The target is a bacterial nucleoid-associated protein of the YbaB/EbfC family.

Target sequence: MFGKMKDLYDFQKKAREIQKQLRAEIIEKKVGAVKVIINGEQKIQSVEIDPEMIDLDKISELEGDVKSAVEQAVAESQKIAGDKMKDITGGLGLPGM

Starting binder sequence: QFLFSSNKFRVRIALKLLKYFHKYYKKQIKKYRKQGKKDKEGRRELKEEFKTFLKFIRKILNQ

All structures and outcomes described here are computational predictions, and none has been tested experimentally.

## Variant 1: K47R

In this model, K47R appears to leave the binder no better or worse at binding the target. K47, in the binder's second helix, hydrogen-bonds to the backbone of target P51 and I54 and rests against target P51 and L56. Arginine keeps the hydrogen bonding and the L56 contact but loses the packing with P51. Either long, basic side chain seems able to serve here, and the starting design remains the baseline.

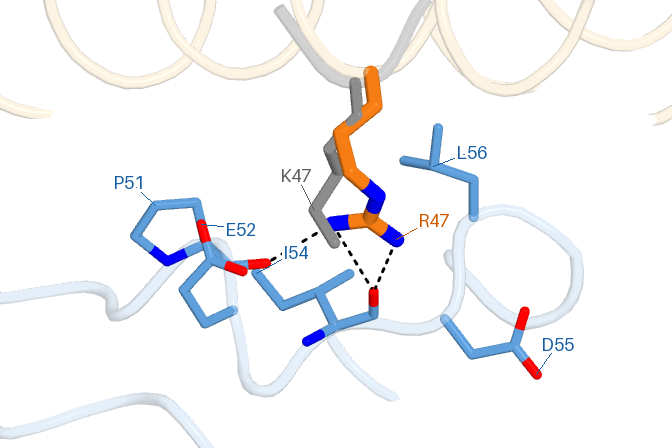
K47R near target P51, I54 and L56, with the old side chain in gray, the new one in orange and target residues in blue. In every panel, a dashed line is a polar contact in that particular model; the description keeps to bonds found in a majority of the models.

## Variant 2: R58M

With R58M, predicted binding goes up. The original arginine, in the second helix, only grazes the target strand at V47, E48 and I49, whereas methionine settles against E48 and I49. Its flexible side chain probably fits this surface more closely than the bulkier arginine does. R58M enters the baseline.

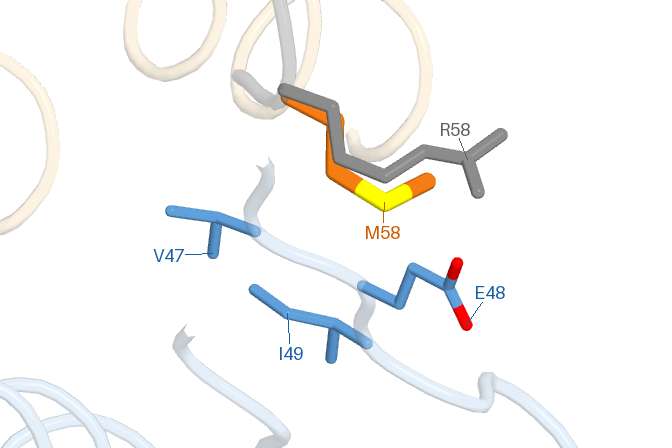
R58M beside target V47, E48 and I49.

## Variant 3: L18F/Y25H/L54I

The computed affinity of L18F/Y25H/L54I comes out far behind the baseline, and the binder can no longer be placed reliably on the target. All three original residues lie in the interface. In the first helix, L18 meets target L62 and E63, while Y25 lies against target L56 and D57 and hydrogen-bonds to D57. In the second, L54 covers target I49 and P51. Added bulk, shorter reach and altered branching could each disturb the fit, but their effects cannot be separated. None is retained.

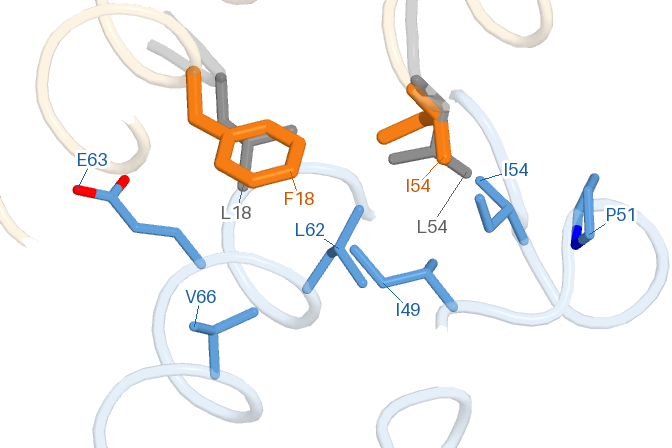
L18F and L54I, with target I49, P51, L62 and E63.

## Variant 4: H22R

The H22R form of the binder is predicted to grip the target more tightly. H22, in the first helix, contacts only target I59. Arginine preserves that contact, extends to target S60 and forms a salt bridge with target E63. Its length and positive charge plausibly suit a site where a hydrophobic residue lies near an acidic one. H22R joins R58M in the baseline.

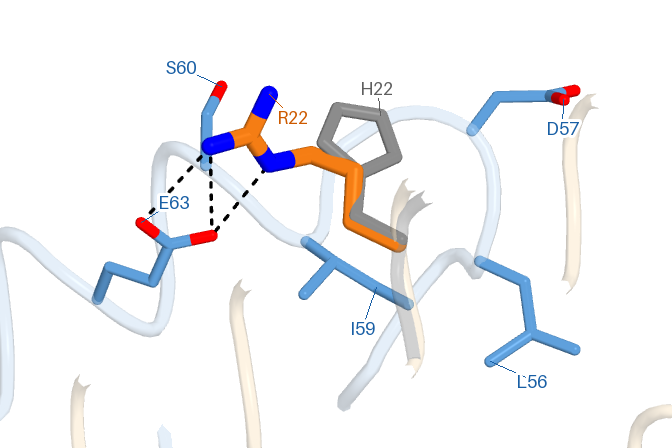
H22R near target I59, S60 and E63.

## Variant 5: N62S

The next change is N62S, and the resulting binder is expected to bind about as tightly as the baseline. N62, in the binder's C-terminal loop, touches target S46 and V47 and hydrogen-bonds to the V47 backbone. Serine gives up the packing with V47 but keeps the rest, suggesting that a smaller polar residue is sufficient. The change is not adopted at this stage.

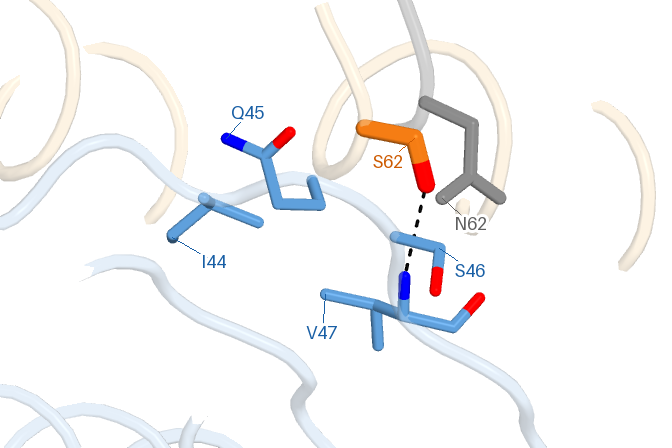
N62S beside target S46 and V47.

## Variant 6: K47R

Tested again on the current baseline, K47R looks neutral for predicted binding. Lysine and arginine both hydrogen-bond to the backbone of target P51 and I54, and both lean on target L56. With the contacts unaltered there is little to distinguish them, and lysine stays.

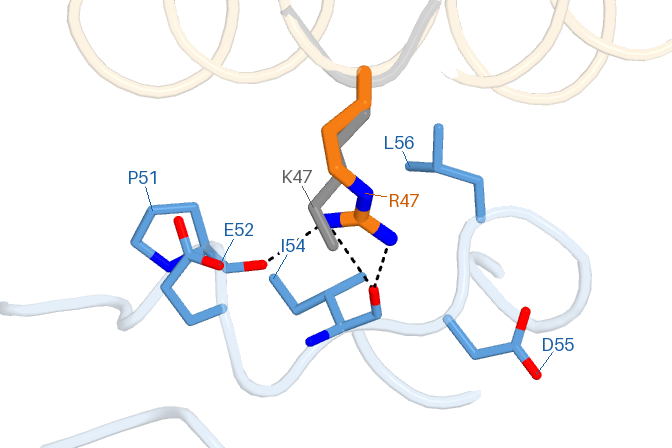
K47R with target P51, I54 and L56.

## Variant 7: D39I

In this model, D39I appears to make no real difference to binding. Neither residue at this second-helix position holds a persistent contact with the target, so the added hydrophobic surface has no partner there. The baseline keeps D39.

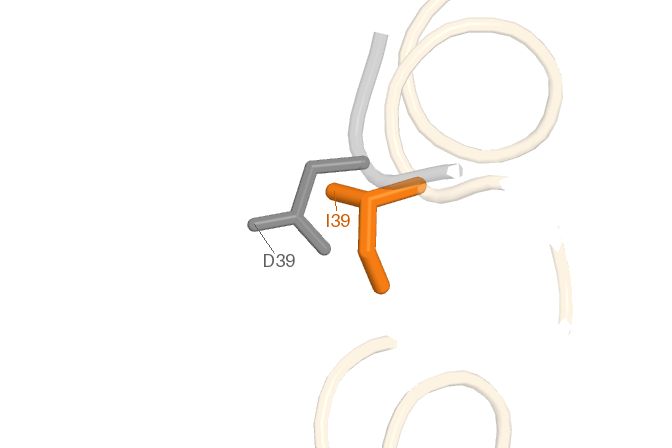
D39I, with no target residue close enough to be drawn.

## Variant 8: N7D/R22H/M58R

With N7D/R22H/M58R, predicted binding goes down sharply. Two of these changes reverse earlier gains: H22 loses the contact with target S60 and the salt bridge with target E63, and R58 again only skims the target strand. In the first helix, N7 hydrogen-bonds to the backbone of target Q42 and contacts target I44. Aspartate stays against I44 but moves its hydrogen bond to the I44 backbone, while binder F4 gains a contact with target K43. The reversions probably account for some of the loss, leaving the share of N7D uncertain. The baseline is unchanged.

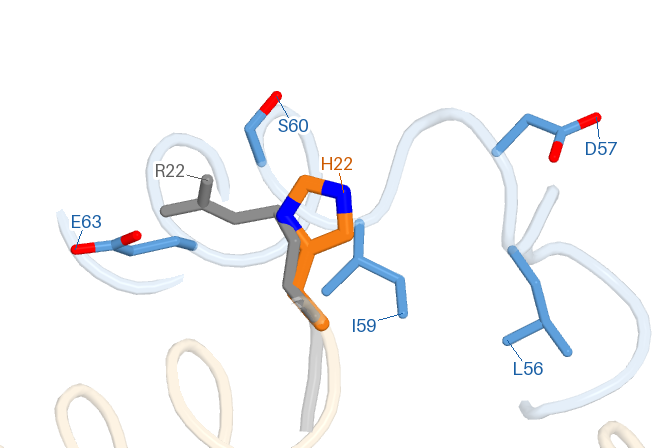
R22H near target I59, S60 and E63.

## Variant 9: L18M/L46W/L54Y

The modelled affinity of L18M/L46W/L54Y falls well behind the baseline, with no dependable binding arrangement. L18 normally contacts target L62 and E63, L54 contacts target I49 and P51, and L46, in the second helix, just reaches target L56. Large aromatic rings in place of two leucines may crowd the interface or the binder's own core, although no single change can be blamed. All three leucines are kept.

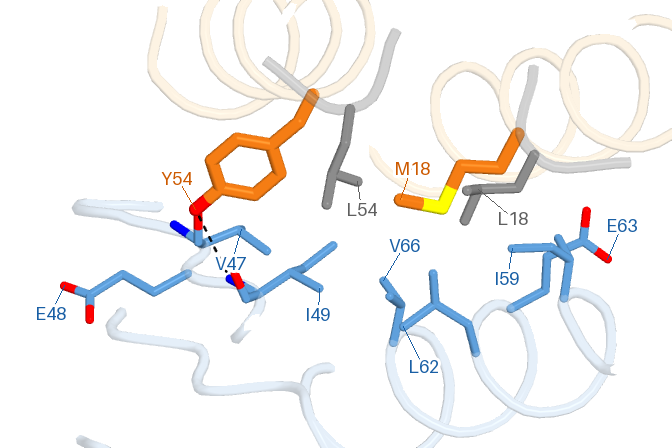
L18M and L54Y, with target I49, L62 and E63.

## Variant 10: L46K

The L46K form is predicted to hold the target far less tightly, and its position on the target becomes uncertain. The slight contact between L46 and target L56 does not explain so large a loss. One possibility is that this leucine helps hold the binder's helices together, a role that a charged lysine would fill poorly and that the earlier tryptophan might also disrupt. L46 stays.

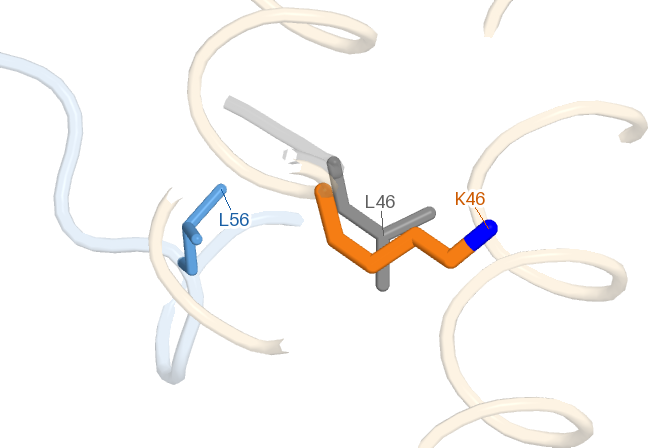
L46K beside target L56.

## Variant 11: F2L

Here the change is F2L, and the resulting binder is computed to be about as tight as the baseline. Position 2 lies in the N-terminal loop, where neither phenylalanine nor leucine engages the target consistently. The aromatic ring seems to contribute little, and the change is not carried forward.

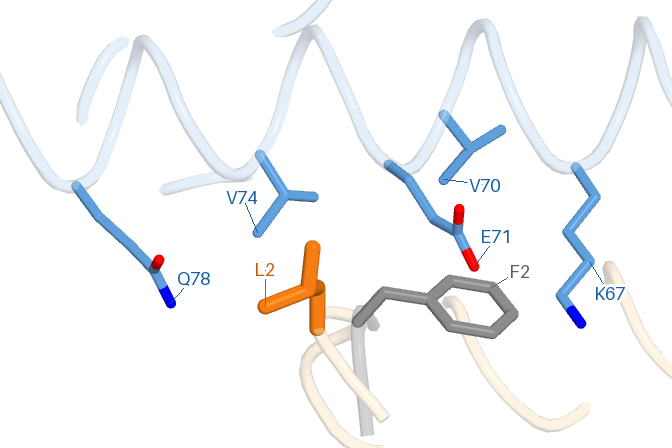
F2L, with target V70, E71 and V74 nearby.

## Variant 12: L54N

L54N looks like a large step backward in predicted binding, leaving no well-defined complex. L54 sits against target I49 and P51, both nonpolar. Asparagine is of broadly similar size, but its amide would be poorly satisfied on that surface. This single change shows that the position is sensitive. Isoleucine and tyrosine also appear in variants that fare badly, so shape may matter alongside hydrophobicity, though neither is tested alone. The baseline retains L54.

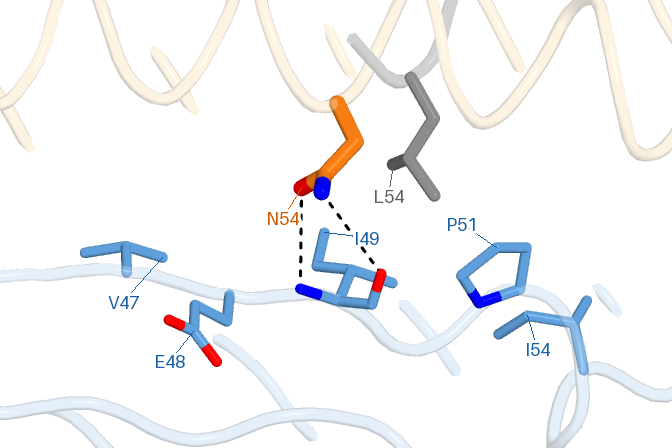
L54N near target I49 and P51.

## Variant 13: F53L/M58E/N62S

In this model, F53L/M58E/N62S appears to leave the binder better at binding the target. Position 53, in the second helix, has no lasting target contact before or after. E58 keeps methionine's contacts with target E48 and I49, adds target V47 and hydrogen-bonds to the I49 backbone. S62 retains the hydrogen bond to the V47 backbone but sheds asparagine's packing with target S46 and V47. Elsewhere, binder F50 reaches target L62 and binder Q63 forms a backbone-to-backbone hydrogen bond with target I44, while binder K47 loses its bond to target I54.

Glutamate can lie along a strand as methionine does while also accepting a backbone hydrogen bond, which offers a plausible explanation. However, M58E is not isolated, and N62S, though neutral alone earlier, may act differently in combination. All three changes enter the baseline.

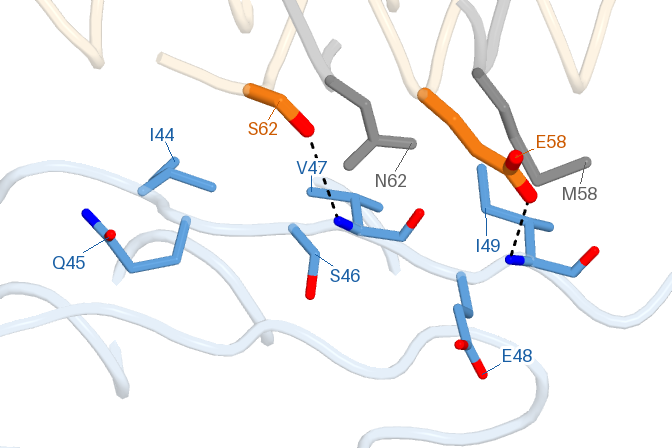
M58E and N62S alongside target S46, V47, E48 and I49.

## Variant 14: N7F/R43K/K51D

With N7F/R43K/K51D, predicted binding goes down. F7 contacts target I44 and V70 but lacks asparagine's hydrogen bond to the target Q42 backbone. In the second helix, lysine at position 43 preserves the salt bridge with target D57. D51 loses the salt bridge with target E52 and most of the contact with target P51, and brings a negative charge near that glutamate.

Binder L54 gains a contact with target I54, but binder F50, E58 and Q63 lose their links to target L62, V47 and I44, respectively. The lost polar interactions at positions 7 and 51 are plausible causes, though neither is isolated. The baseline stands.

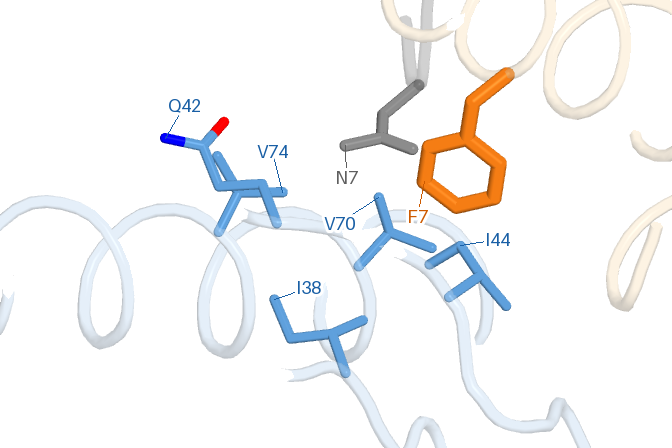
N7F near target Q42, I44 and V70.

## Variant 15: Q35E

The predicted affinity of Q35E comes out about even with the baseline. This first-helix position has no regular contact with the target as either glutamine or glutamate, so the new charge presumably has little to act on. Q35 is kept.

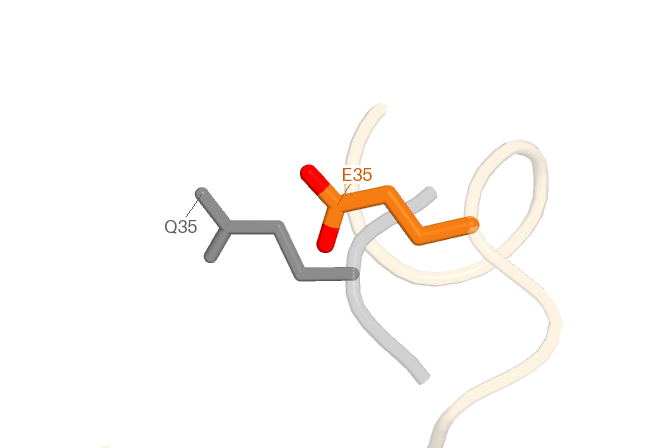
Q35E, with no target residue near enough to be shown.

## Variant 16: Y25D

The Y25D form is expected to grip the target much less tightly, and no reliable placement emerges. Tyrosine lays its ring against target L56 and D57 and hydrogen-bonds to D57. Aspartate removes the ring and would put a negative charge near an acidic partner. A need for tyrosine's reach and packing surface would also be consistent with the earlier variant containing Y25H. Y25 remains.

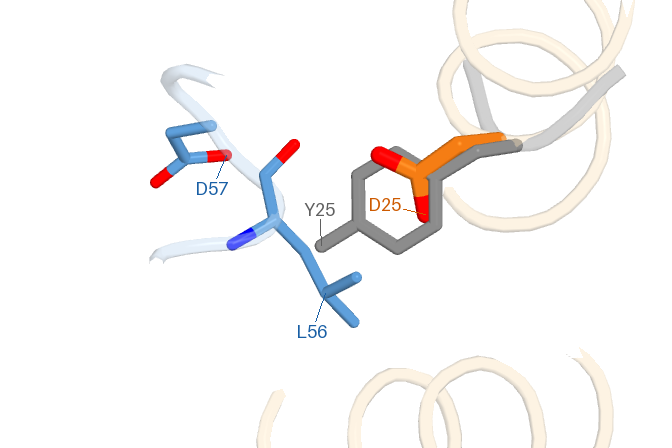
Y25D beside target L56 and D57.

## Variant 17: Q63L

The change under evaluation is Q63L, and the resulting binder is predicted to bind about as tightly as the baseline. The C-terminal residue loses its backbone hydrogen bond with target I44, and the salt bridge between binder R43 and target D57 also disappears. The contacts do not explain the even outcome, though it suggests that neither interaction is essential. Q63 is retained.

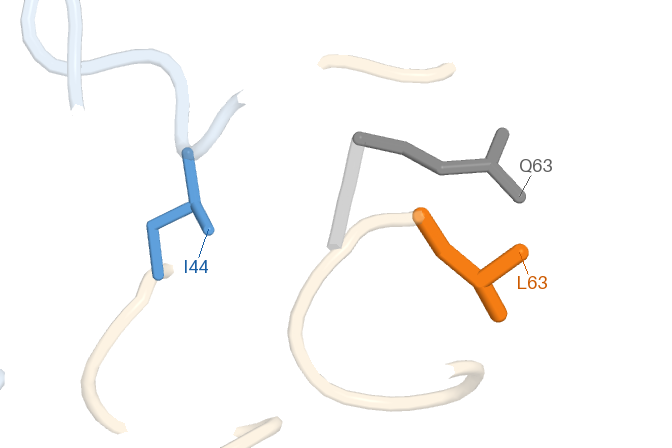
Q63L near target I44.

## Variant 18: N7F/L15R/K47L

N7F/L15R/K47L looks like a major setback for predicted binding, with the binder's placement unresolved. N7F removes the amide that bonds to the target Q42 backbone. L15R puts a charge where a first-helix leucine meets target E63 and V66, and K47L shortens the side chain resting on target P51 and L56. Arginine might pair with E63 but would suit the nonpolar V66 poorly. The individual contributions remain unknown, and none of the changes is adopted.

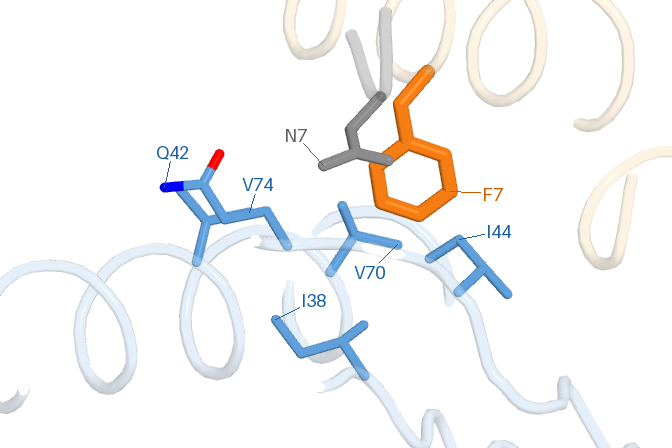
N7F with target Q42, I44 and V70.

## The final design

The best design overall is variant 13, which differs from the start by H22R/F53L/R58E/N62S. It is predicted to bind far better than the starting design, and its interface is modelled with confidence.

Final binder sequence: QFLFSSNKFRVRIALKLLKYFRKYYKKQIKKYRKQGKKDKEGRRELKEEFKTLLKFIEKILSQ

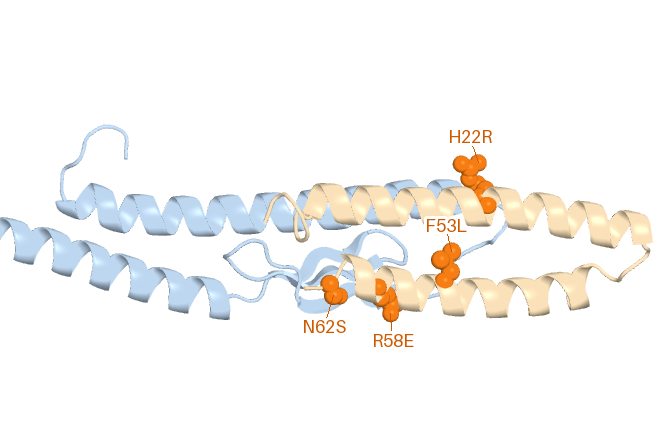
The final complex, with the target in pale blue, the binder in pale orange and the side chains that differ from the start as orange spheres.

The predictions favor a hydrophobic center. Binder V11, L15, L18 and F21 follow the target helix from V70 back to I59, while F50, L54 and L61 cover target V47, I49, P51, I54, L56, I59 and L62. Single changes give the clearest support to leucine at position 54, tyrosine at position 25 and leucine at position 46, the last perhaps for the binder's own fold.

Around this center, the predictions favor basic residues facing the target's acids, most clearly R22 opposite target E63 and more tentatively K51 opposite target E52. Lysine or arginine serves at position 47. The target's backbone offers further anchors: Q42 for binder N7, V47 for a small polar residue at position 62, and I49 for glutamate at position 58, where methionine also outperforms arginine.

The changes to avoid, by these predictions, are a polar residue such as asparagine at position 54, lysine at 46 and aspartate at 25. Replacing several interface leucines together also fares badly, whereas the changes tried at positions 2, 35, 39 and 63 have little computed effect.